# Fitting an antibody to a T9SS type A sorting domain

An arginine on one strand of the target, a T9SS type A sorting domain-containing protein, donated hydrogen bonds to the backbone of the starting antibody's light-chain CDR-L3 loop. The heavy chain covered a largely hydrophobic surface nearby. All structures and binding effects here, however believable, were computed rather than measured.

Target sequence: MPDIGADETDIISGIEPVSTTTIPNDYNLYQNYPNPFNPSTTIEFALPAPGFVTLSIFNILGEKVATLVSENLVAGNYKYHWNAKGMTSGVYLYKLEAGNNILVRKMILLR

Starting antibody Fv: VH: QVQLVQSGAEVKKPGSSVKVSCKASGYTLTMLMFNWVRQAPGQGLEWIGQILPLIYAINYNAKFQGRVTITVDKSTTTAYMELSSLRSEDTAVYFCAGEILDFDETDNEYWGQGTTVTVSS VL: DIQMTQSPSSLSASVGDRVTITCKASQDVRNELAWYQQKPGKAPKFLIYYASNRDWGVPDRFSGSGSGTDFTLTISSLQPEDFATYFCQQGYGSPGTFGQGTKLEIK

Backbone model:
């Protein structure tokens, strides 16, 4: 599938994921904080099992504007920082795909 | 203004299924995130799941996983929630609620009028 | 699931009273706390988001406060139309869980 050309460039600005020894019982995608944010926010999620994981950002037109995670991860709890430098104020969506689960949340960028 | 109109009350036998509809008007379907919530008689509120049509994302409360299916029909601007293998404890009023994706400072959450589902033998 | 516990379960108050309802989360939910009002036979009405922000058209006698695990809804001067059940809901984790409700009865 074609890349929309706007994704991934901000993955460098994120902090290294944190994995813990406490294994979560279920998949979870947490609300970002701060929310609203300007221009940086933290996204947390939980994995009960290892597997391939994507964490992607979309605008309200449904276009992917960033990919924060696209790799195999072990079970654990994770934090990713996103710097929305160059993005316009508005609603954005972040979607976690892991273990045949699709979880989505809304976040608000206020510049 | 957004308006959410739900299907009428239903009486069901244990073991059957129910499908509740929530027709949206006054806004584009893909600009809404639909949530389903239920309330048993004299009880609090329980979140069932949500659907975001824009990017095809569906979340279920694990309590209902395997028994609930949430869908949308874009041509009729209608969201649906189907609950199978009904039991007496599924007797409740079922609400749909729509969250608007635009970050307008006006009212951002709208509720349907509720659909009473009674499960009895 | 993140458990939300409200106090009190019910209370009675007079018109003009100041009332306070509390909501405690089983873990840190940041500011991701909403309050709803529900009258008998009606759908819930959204009152407060992000712990302290009033939704559009909500009277200023309603205020929310708190962060982390402890949250409060205050009605500064109770009106007859405020008879209702009030619910908190956390929006940090999935599922977005509700408190058990606080029934407010007007004397």
């Amino acid at each position: 599938m074609p890349d929309i050309g706007a994704d991934e460039t901000d993955i460098i600005s994120g902090i290294e994921p944190v994995s813990t020894t406490t294994i979560p019982n279920d998949y979870n995608l947490y609300q970002n904080y701060p929310n609203p944010f300007n221009p940086s926010t933290t996204i947390e999620f939980a994995l009960p099992a290892p597997g391939f994981v994507t964490l992607s950002i979309f605008n309200i037109l449904g276009e992917k504007v960033a990919t924060l995670v696209s790799e195999n991860l072990v079970a654990g709890n994770y934090k990713y920082h996103w710097n929305a430098k160059g993005m316009t104020s508005g609603v954005y969506l972040y979607k976690l795909e892991a273990g045949n689960n699709i979880l989505v949340r809304k976040m608000i960028l206020l510049r | 203004q957004v308006q959410l109109v739900q299907s009428g009350a239903e009486v069901k036998k244990p073991g059957s299924s129910v499908k509740v509809s929530c027709k949206a008007s006054g806004y584009t379907l893909t600009m809404l995130m639909f949530n389903w919530v239920r309330q048993a008689p004299g009880q609090g509120l329980e979140w069932i799941g949500q659907i975001l049509p824009l990017i095809y994302a569906i979340n279920y409360n694990a309590k209902f996983q395997g028994r609930v299916t949430i869908t949308v029909d874009k041509s009729t601007t209608t969201a649906y929630m189907e609950l199978s293998s009904l039991r007496s404890e599924d007797t409740a009023v079922y609400f749909c609620a729509g969250e608007i994706l635009d970050f307008d400072e006006t009212d951002n959450e709208y509720w349907g009028q509720g659909t009473t589902v009674t499960v009895s033998s | 699931d993140i458990q939300m516990t409200q106090s009190p379960s019910s209370l009675s108050a007079s018109v003009g009273d100041r009332v306070t309802i509390t909501c405690k989360a089983s873990q840190d939910v940041r500011n991701e706390l909403a309050w709803y009002q529900q009258k008998p036979g009606k759908a819930p009405k959204f009152l407060i988001y992000y712990a302290s922000n009033r939704d559009w058209g909500v009277p200023d006698r309603f205020s929310g406060s708190g962060s982390g695990t402890d949250f409060t809804l205050t009605i500064s001067s109770l009106q007859p139309e405020d008879f209702a059940t009030y619910f908190c809901q956390q929006g940090y984790g999935s599922p977005g869980t509700f408190g058990q409700g606080t029934k407010l009865e007007i004397k």

Residues are numbered sequentially along each chain, not by an antibody convention. Each mutant was built from, and compared with, the best design so far, called the working design.

## 1. Positions in CDR-H2 and CDR-L3

Heavy-chain Asn59 to Asp and light-chain Tyr92 to Trp had a positive predicted effect, and this mutant became the working design. Trp92 gave up a hydrogen bond to target Glu44 but spread across target Tyr30, Gln31, Tyr33 and Glu44. Asp59 lost its bond to the target Val104 backbone. The broader packing may have outweighed these losses.

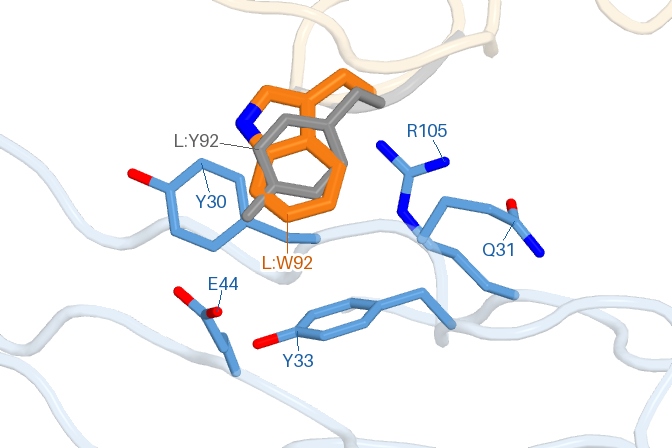
Light-chain Tyr92 to Trp near target Tyr30, Tyr33 and Glu44, with the old side chain gray, the new one orange and target residues blue. In every panel, a dashed line is a polar contact in that particular model; the text follows the consensus of the predictions, so the two can differ.

## 2. Neighbors in CDR-H3, with CDR-L1

For heavy-chain Asp102 to Tyr and Phe103 to Asn, with light-chain Glu32 to Leu, the predicted effect was negative. Tyr102 reached target Ile60, and Leu32 stayed against target Gln31. However, the small, polar Asn103 abandoned target Gly90, Ile108 and Leu110, a nonpolar patch the phenyl ring had covered.

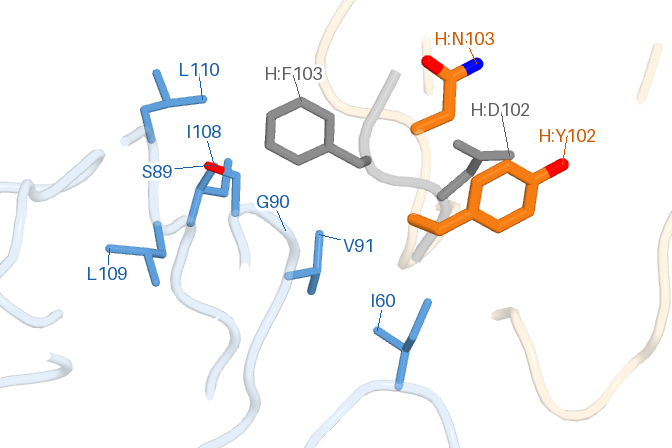
Heavy-chain Phe103 to Asn and Asp102 to Tyr near target Ile60, Ile108 and Leu110.

## 3. Heavy-chain 52 and 103

Heavy-chain Leu52 to Arg and Phe103 to Thr produced a strongly negative predicted effect. Arg52 kept the leucine's contacts with target Leu93 and Val104, but placed a charge against hydrocarbon, which is usually costly. Thr103 left the ring's patch and only grazed target Val91.

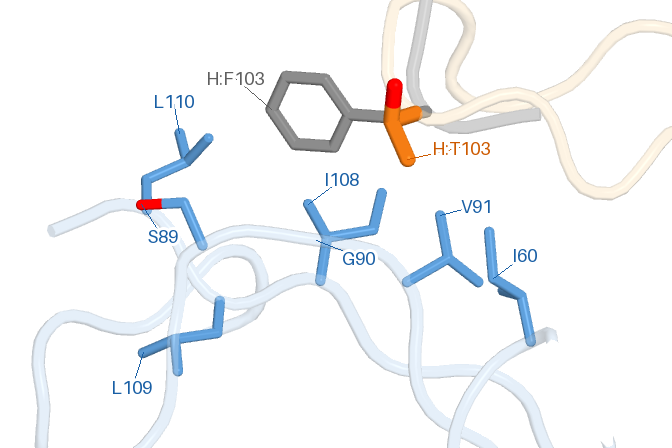
Heavy-chain Phe103 to Thr near target Val91, Ile108 and Leu110.

## 4. CDR-H2 and the light chain

Heavy-chain Ile55 to Phe came with light-chain Glu32 to Asn and Ser94 to Tyr. The predicted effect was positive, making this the new working design.

Phe55 kept contact with target Phe58, Gly62 and Lys95 and extended to Leu93 and Val104. Tyr94 retained the serine's backbone bond to target Asn28, lay against Asn28 and Arg105, and hydrogen-bonded to the target Val104 backbone. Asn32 still touched target Gln31. Either ring could have helped by filling spare room.

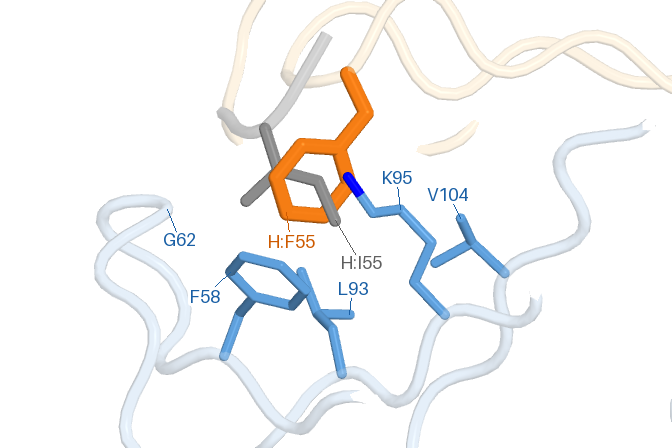
Heavy-chain Ile55 to Phe among target Phe58, Gly62, Leu93, Lys95 and Val104.

## 5. Heavy-chain 54 and the light-chain loops

Heavy-chain Leu54 to Met, with light-chain Arg30 to Lys, Tyr50 to Ile and Tyr94 to Arg, was predicted to be neutral, so the working design stood. Arg94 traded target Arg105 and Val104 for a salt bridge to Asp26 and a bond to the Tyr27 backbone. Lys30 lost a salt bridge to target Glu44, Ile50 lost a hydrogen bond to target Asn35, and Met54 moved onto target Leu93. Gains and losses may have cancelled.

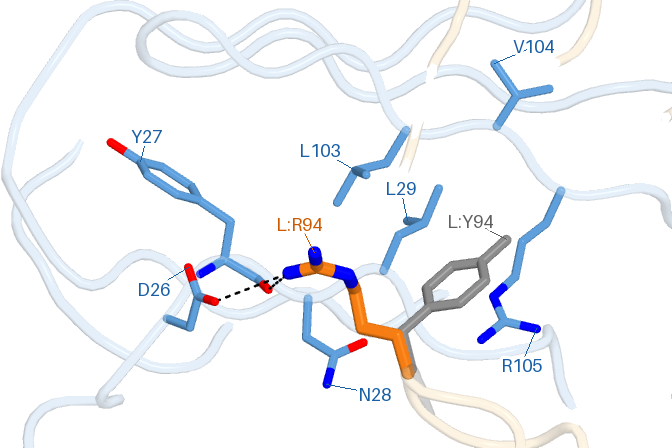
Light-chain Tyr94 to Arg near target Asp26, Tyr27, Asn28 and Arg105.

## 6. Light-chain 30 and 91

Light-chain Arg30 to Tyr and Gly91 to Asp left predicted binding about level and were not kept. Tyr30 stayed against target Tyr33 without the salt bridge to Glu44, while Asp91 formed one with target Arg105. In effect, one ion pair replaced another.

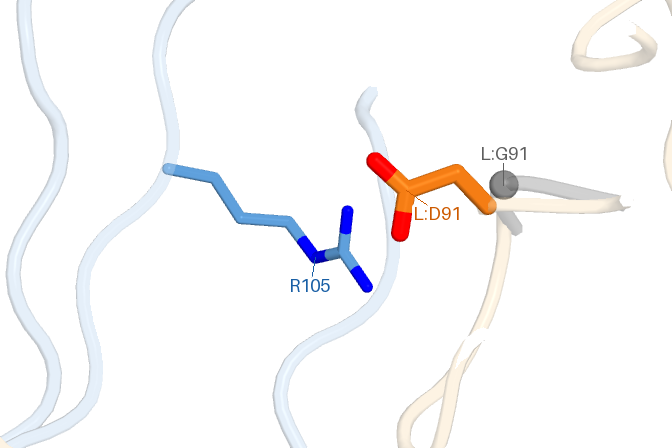
Light-chain Gly91 to Asp beside target Arg105.

## 7. Heavy-chain 54, 101 and 103

With heavy-chain Leu54 to Val, Leu101 to Tyr and Phe103 to His, the predicted effect was sharply negative. The shorter Val54 only skimmed target Leu61 and Gly62, and Tyr101 moved from target Leu93 to Ile60. His103 made no lasting contact, suggesting that a smaller, polar ring could not replace phenylalanine.

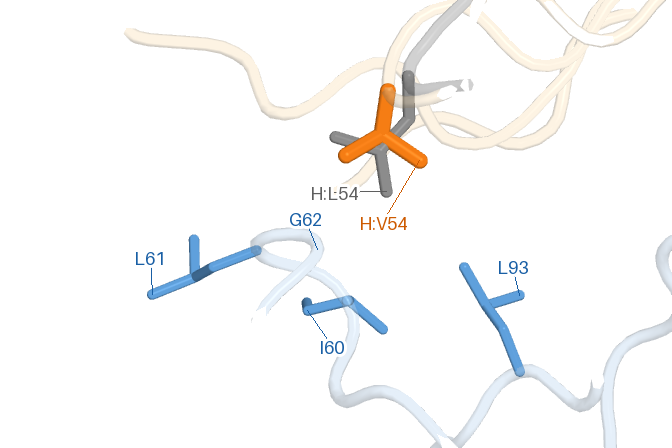
Heavy-chain Leu54 to Val near target Ile60, Leu61, Gly62 and Leu93.

## 8. Heavy-chain 55, light-chain 31 and 93

Returning heavy-chain Phe55 to Ile, alongside light-chain Asn31 to Thr and Gly93 to Phe, was negative in the prediction. Ile55 held only target Phe58 and Val104, and Thr31 let go of target Tyr33. Phe93 gained packing with target Asn28 and Tyr30, but the mutant still fell behind.

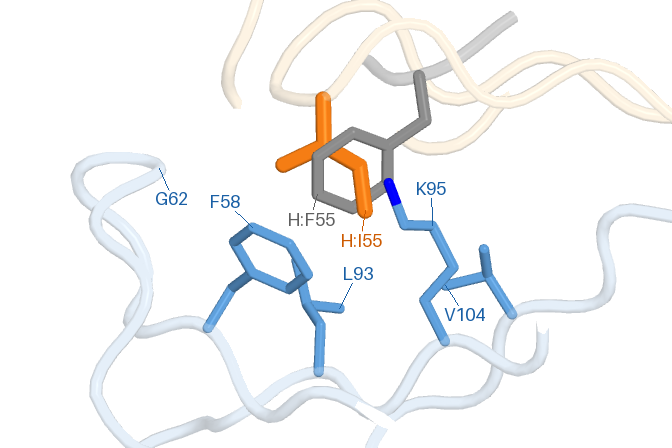
Heavy-chain Phe55 to Ile among target Phe58, Leu93, Lys95 and Val104.

## 9. Along CDR-H3, with light-chain 30

Heavy-chain Leu101 to Gln, Phe103 to His and Asp107 to Leu, plus light-chain Arg30 to Leu, had a large negative predicted effect. The antibody shifted on the target. Gln101 left target Leu93 for Ile60, His103 again found no stable partner, and Leu30 could not pair with target Glu44. Leu107 reached target Val91, apparently too little compensation.

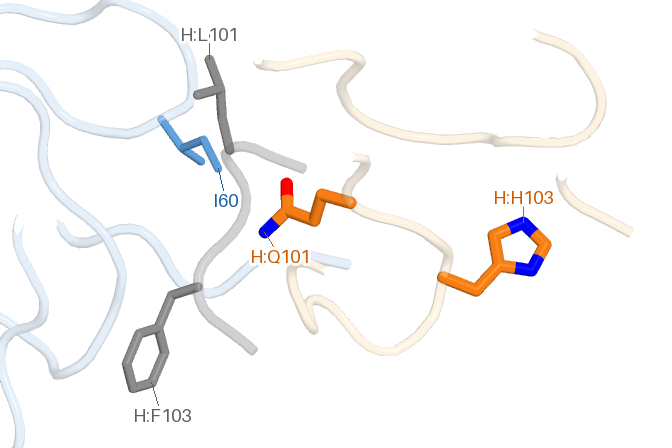
Heavy-chain Leu101 to Gln and Phe103 to His near target Ile60, with the old antibody laid onto the new pose.

## 10. Neighbors in CDR-L3

The predicted effect of light-chain Gly91 to Asp and Trp92 to Tyr was negligible, and neither was adopted. Asp91 again paired with target Arg105, and Tyr92 restored the hydrogen bond to target Glu44. Such polar contacts may barely repay the cost of shedding water.

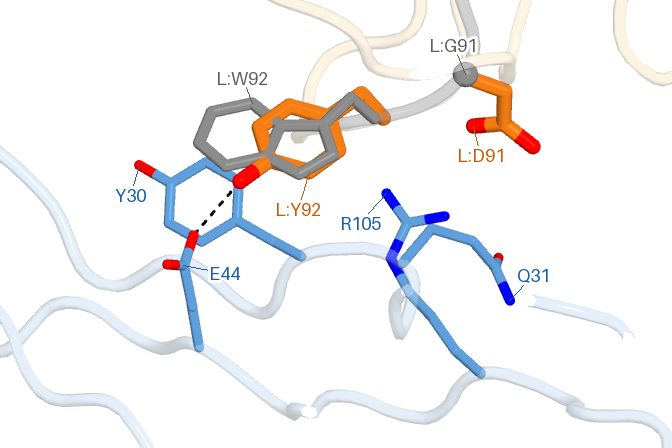
Light-chain Trp92 to Tyr and Gly91 to Asp near target Tyr30, Glu44 and Arg105.

## 11. Heavy-chain 55 and 107, light-chain 93

Heavy-chain Phe55 to Pro and Asp107 to Leu, with light-chain Gly93 to Pro, proved strongly negative in the prediction. Pro55 lost target Gly62 and Val104, although Leu107 touched target Val91 and Pro93 met target Tyr30. Proline restricts the backbone, so either loop may have been strained.

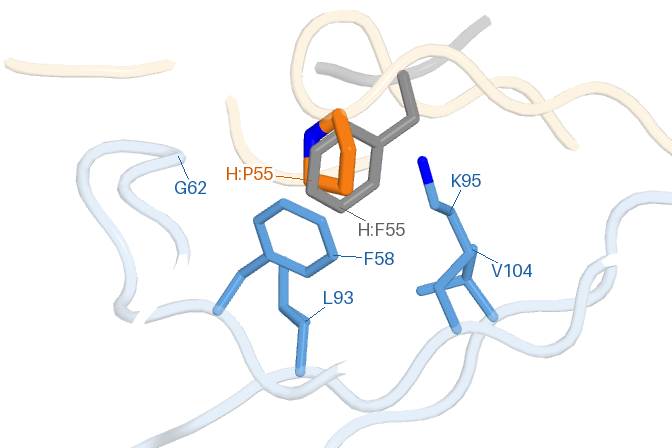
Heavy-chain Phe55 to Pro among target Phe58, Gly62, Leu93 and Val104.

## 12. CDR-H3 and light-chain 94

A negative predicted effect followed heavy-chain Glu99 to Asp, Leu101 to Phe and Phe103 to Leu, combined with light-chain Tyr94 to Arg. Asp99 preserved the salt bridge to target Lys106, and Phe101 broadened its packing. Leu103, though hydrophobic, lost the ring's contacts, suggesting that shape mattered too. Arg94 gave up the tyrosine's contacts, this time without bridging to target Asp26.

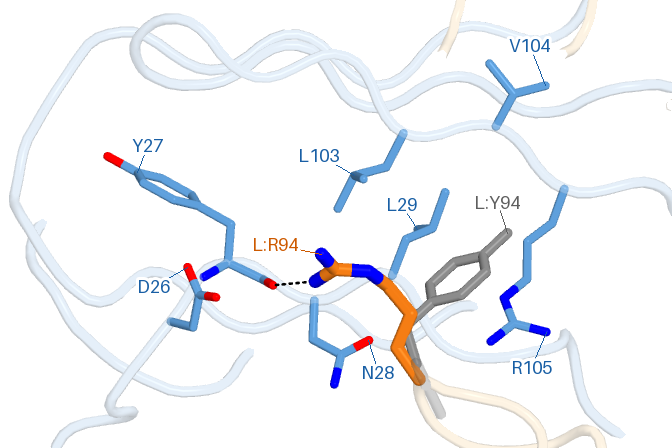
Light-chain Tyr94 to Arg near target Tyr27, Asn28, Leu103 and Arg105.

## 13. Heavy-chain 101 and the light chain

Heavy-chain Leu101 to Trp, with light-chain Asn31 to Met, Gly93 to Leu and Tyr94 to Asp, had a markedly negative predicted effect. Trp101 reached target Val104, Arg105 and Lys106, but heavy-chain Ile100 lost its backbone bond to Lys106. Met31 left target Tyr33, and Leu93 pressed against target Asn28 and Tyr30. Asp94 exchanged the tyrosine's packing and hydrogen bonds for a salt bridge to target Arg105.

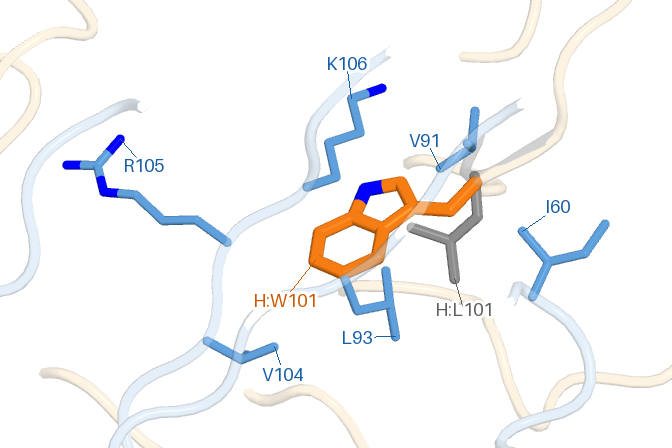
Heavy-chain Leu101 to Trp near target Leu93, Val104, Arg105 and Lys106.

## 14. Heavy-chain 107 and light-chain 32

Heavy-chain Asp107 to Asn and light-chain Asn32 to Trp made no real predicted difference and were set aside. Position 107 stayed clear of the target. Trp32 added a hydrogen bond to target Gln31, so there seemed to be room for bulk here but little reward.

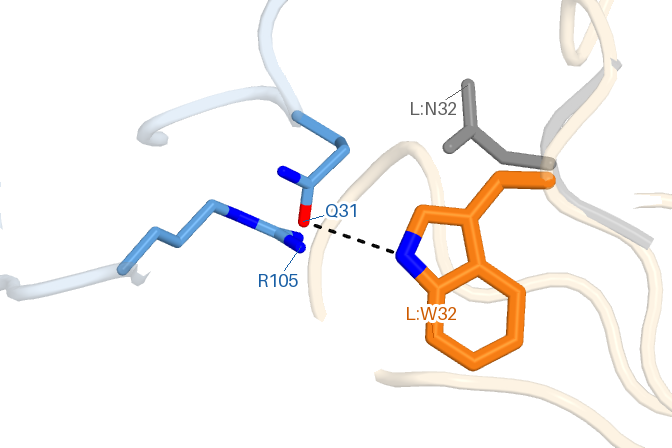
Light-chain Asn32 to Trp near target Gln31 and Arg105.

## 15. Heavy-chain 102 and light-chain 93

For heavy-chain Asp102 to Tyr and light-chain Gly93 to Trp, the predicted effect was heavily negative. Tyr102 touched target Ile60, as the aspartate had. Trp93 met target Tyr30, but neighboring light-chain Tyr94 lost its bond to the target Val104 backbone. Every mutant replacing Gly93 fared worse, hinting that the loop needed glycine's flexibility, although none changed it alone.

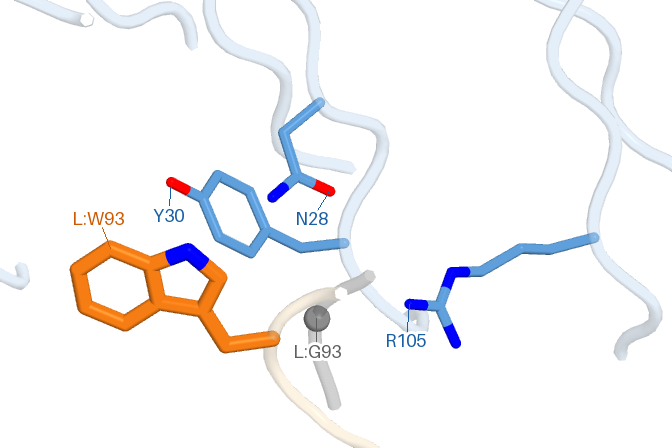
Light-chain Gly93 to Trp near target Asn28, Tyr30 and Arg105.

## 16. Heavy-chain 54 and 101

Heavy-chain Leu54 to His and Leu101 to Phe were neutral in the prediction, leaving the working design unchanged. Phe101 added packing with target Lys106, while heavy-chain Ile100 lost its bond to that lysine. His54 kept target Gly62 but lost Leu61. The larger residues seemed to redistribute contact without improving it.

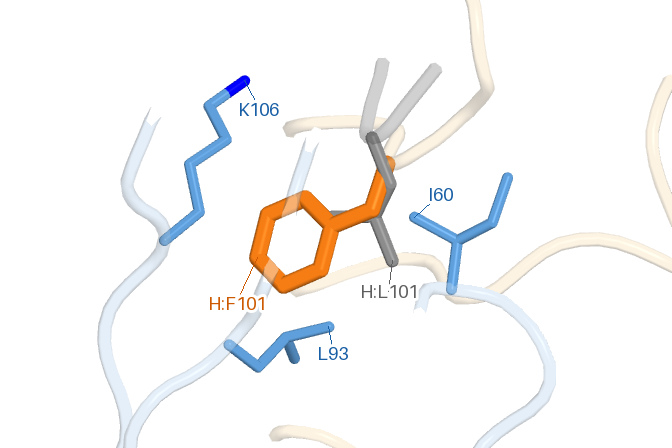
Heavy-chain Leu101 to Phe near target Ile60, Leu93 and Lys106.

## 17. Heavy-chain 59 and 107, light-chain 30 and 92

Heavy-chain Asp59 to Asn and Asp107 to Glu joined light-chain Arg30 to Tyr and Trp92 to Tyr. The predicted effect was positive, and the mutant became the working design.

Tyr92 regained its hydrogen bond to target Glu44, which Tyr30 released while staying against target Tyr33. Asn59 still touched target Leu103, and Glu107 made no stable contact. Each light-chain mutation had appeared in a neutral mutant, so these contacts did not fully explain the gain.

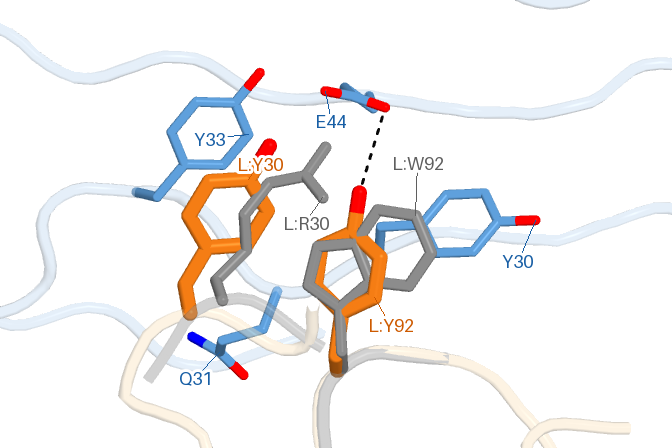
Light-chain Trp92 to Tyr and Arg30 to Tyr near target Tyr30, Gln31, Tyr33 and Glu44.

## The resulting design

Mutant 17 was the best overall, with a confidently modelled interface and far better predicted binding than the start. It carried heavy-chain Ile55 to Phe and Asp107 to Glu, and light-chain Arg30 to Tyr, Glu32 to Asn and Ser94 to Tyr. Both mutations from mutant 1 had been reversed.

Final antibody Fv: VH: QVQLVQSGAEVKKPGSSVKVSCKASGYTLTMLMFNWVRQAPGQGLEWIGQILPLFYAINYNAKFQGRVTITVDKSTTTAYMELSSLRSEDTAVYFCAGEILDFDETENEYWGQGTTVTVSS VL: DIQMTQSPSSLSASVGDRVTITCKASQDVYNNLAWYQQKPGKAPKFLIYYASNRDWGVPDRFSGSGSGTDFTLTISSLQPEDFATYFCQQGYGYPGTFGQGTKLEIK

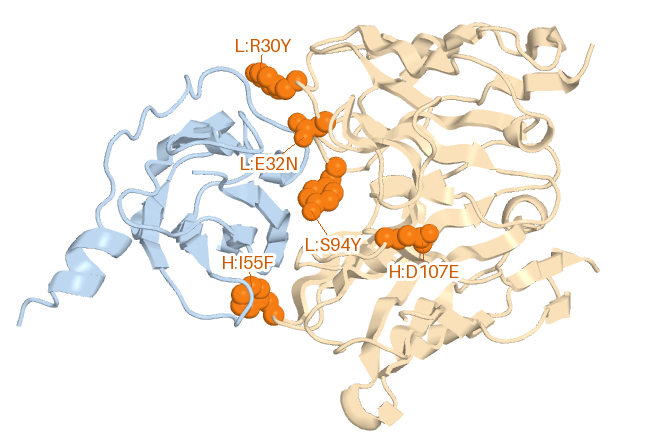
The whole final complex, with the target pale blue, the antibody pale orange and side chains that differ from the start as orange spheres.

## What this target wants

Because mutations came in groups, preferences at single positions remain inferences. On the heavy chain, the predictions favored phenylalanine at 55, across target Phe58, Leu93 and Val104, and at 103, against target Ile108. Leucines at 52, 54 and 101 suited the hydrophobic surface, while Glu99 and the Ile100 backbone held target Lys106.

On the light chain, they favored aromatic residues at 30, against target Tyr33, and at 92, against target Tyr30. Tyrosine at 94 combined packing with hydrogen bonding, and the backbone at 91 and 92 held target Arg105.

The predictions argued against replacing heavy-chain Phe103 or light-chain Gly93, shrinking heavy-chain Phe55, or putting a charge at heavy-chain 52. New salt bridges brought no clear gain, so the better prospect was aromatic packing that preserved the backbone hydrogen bonds.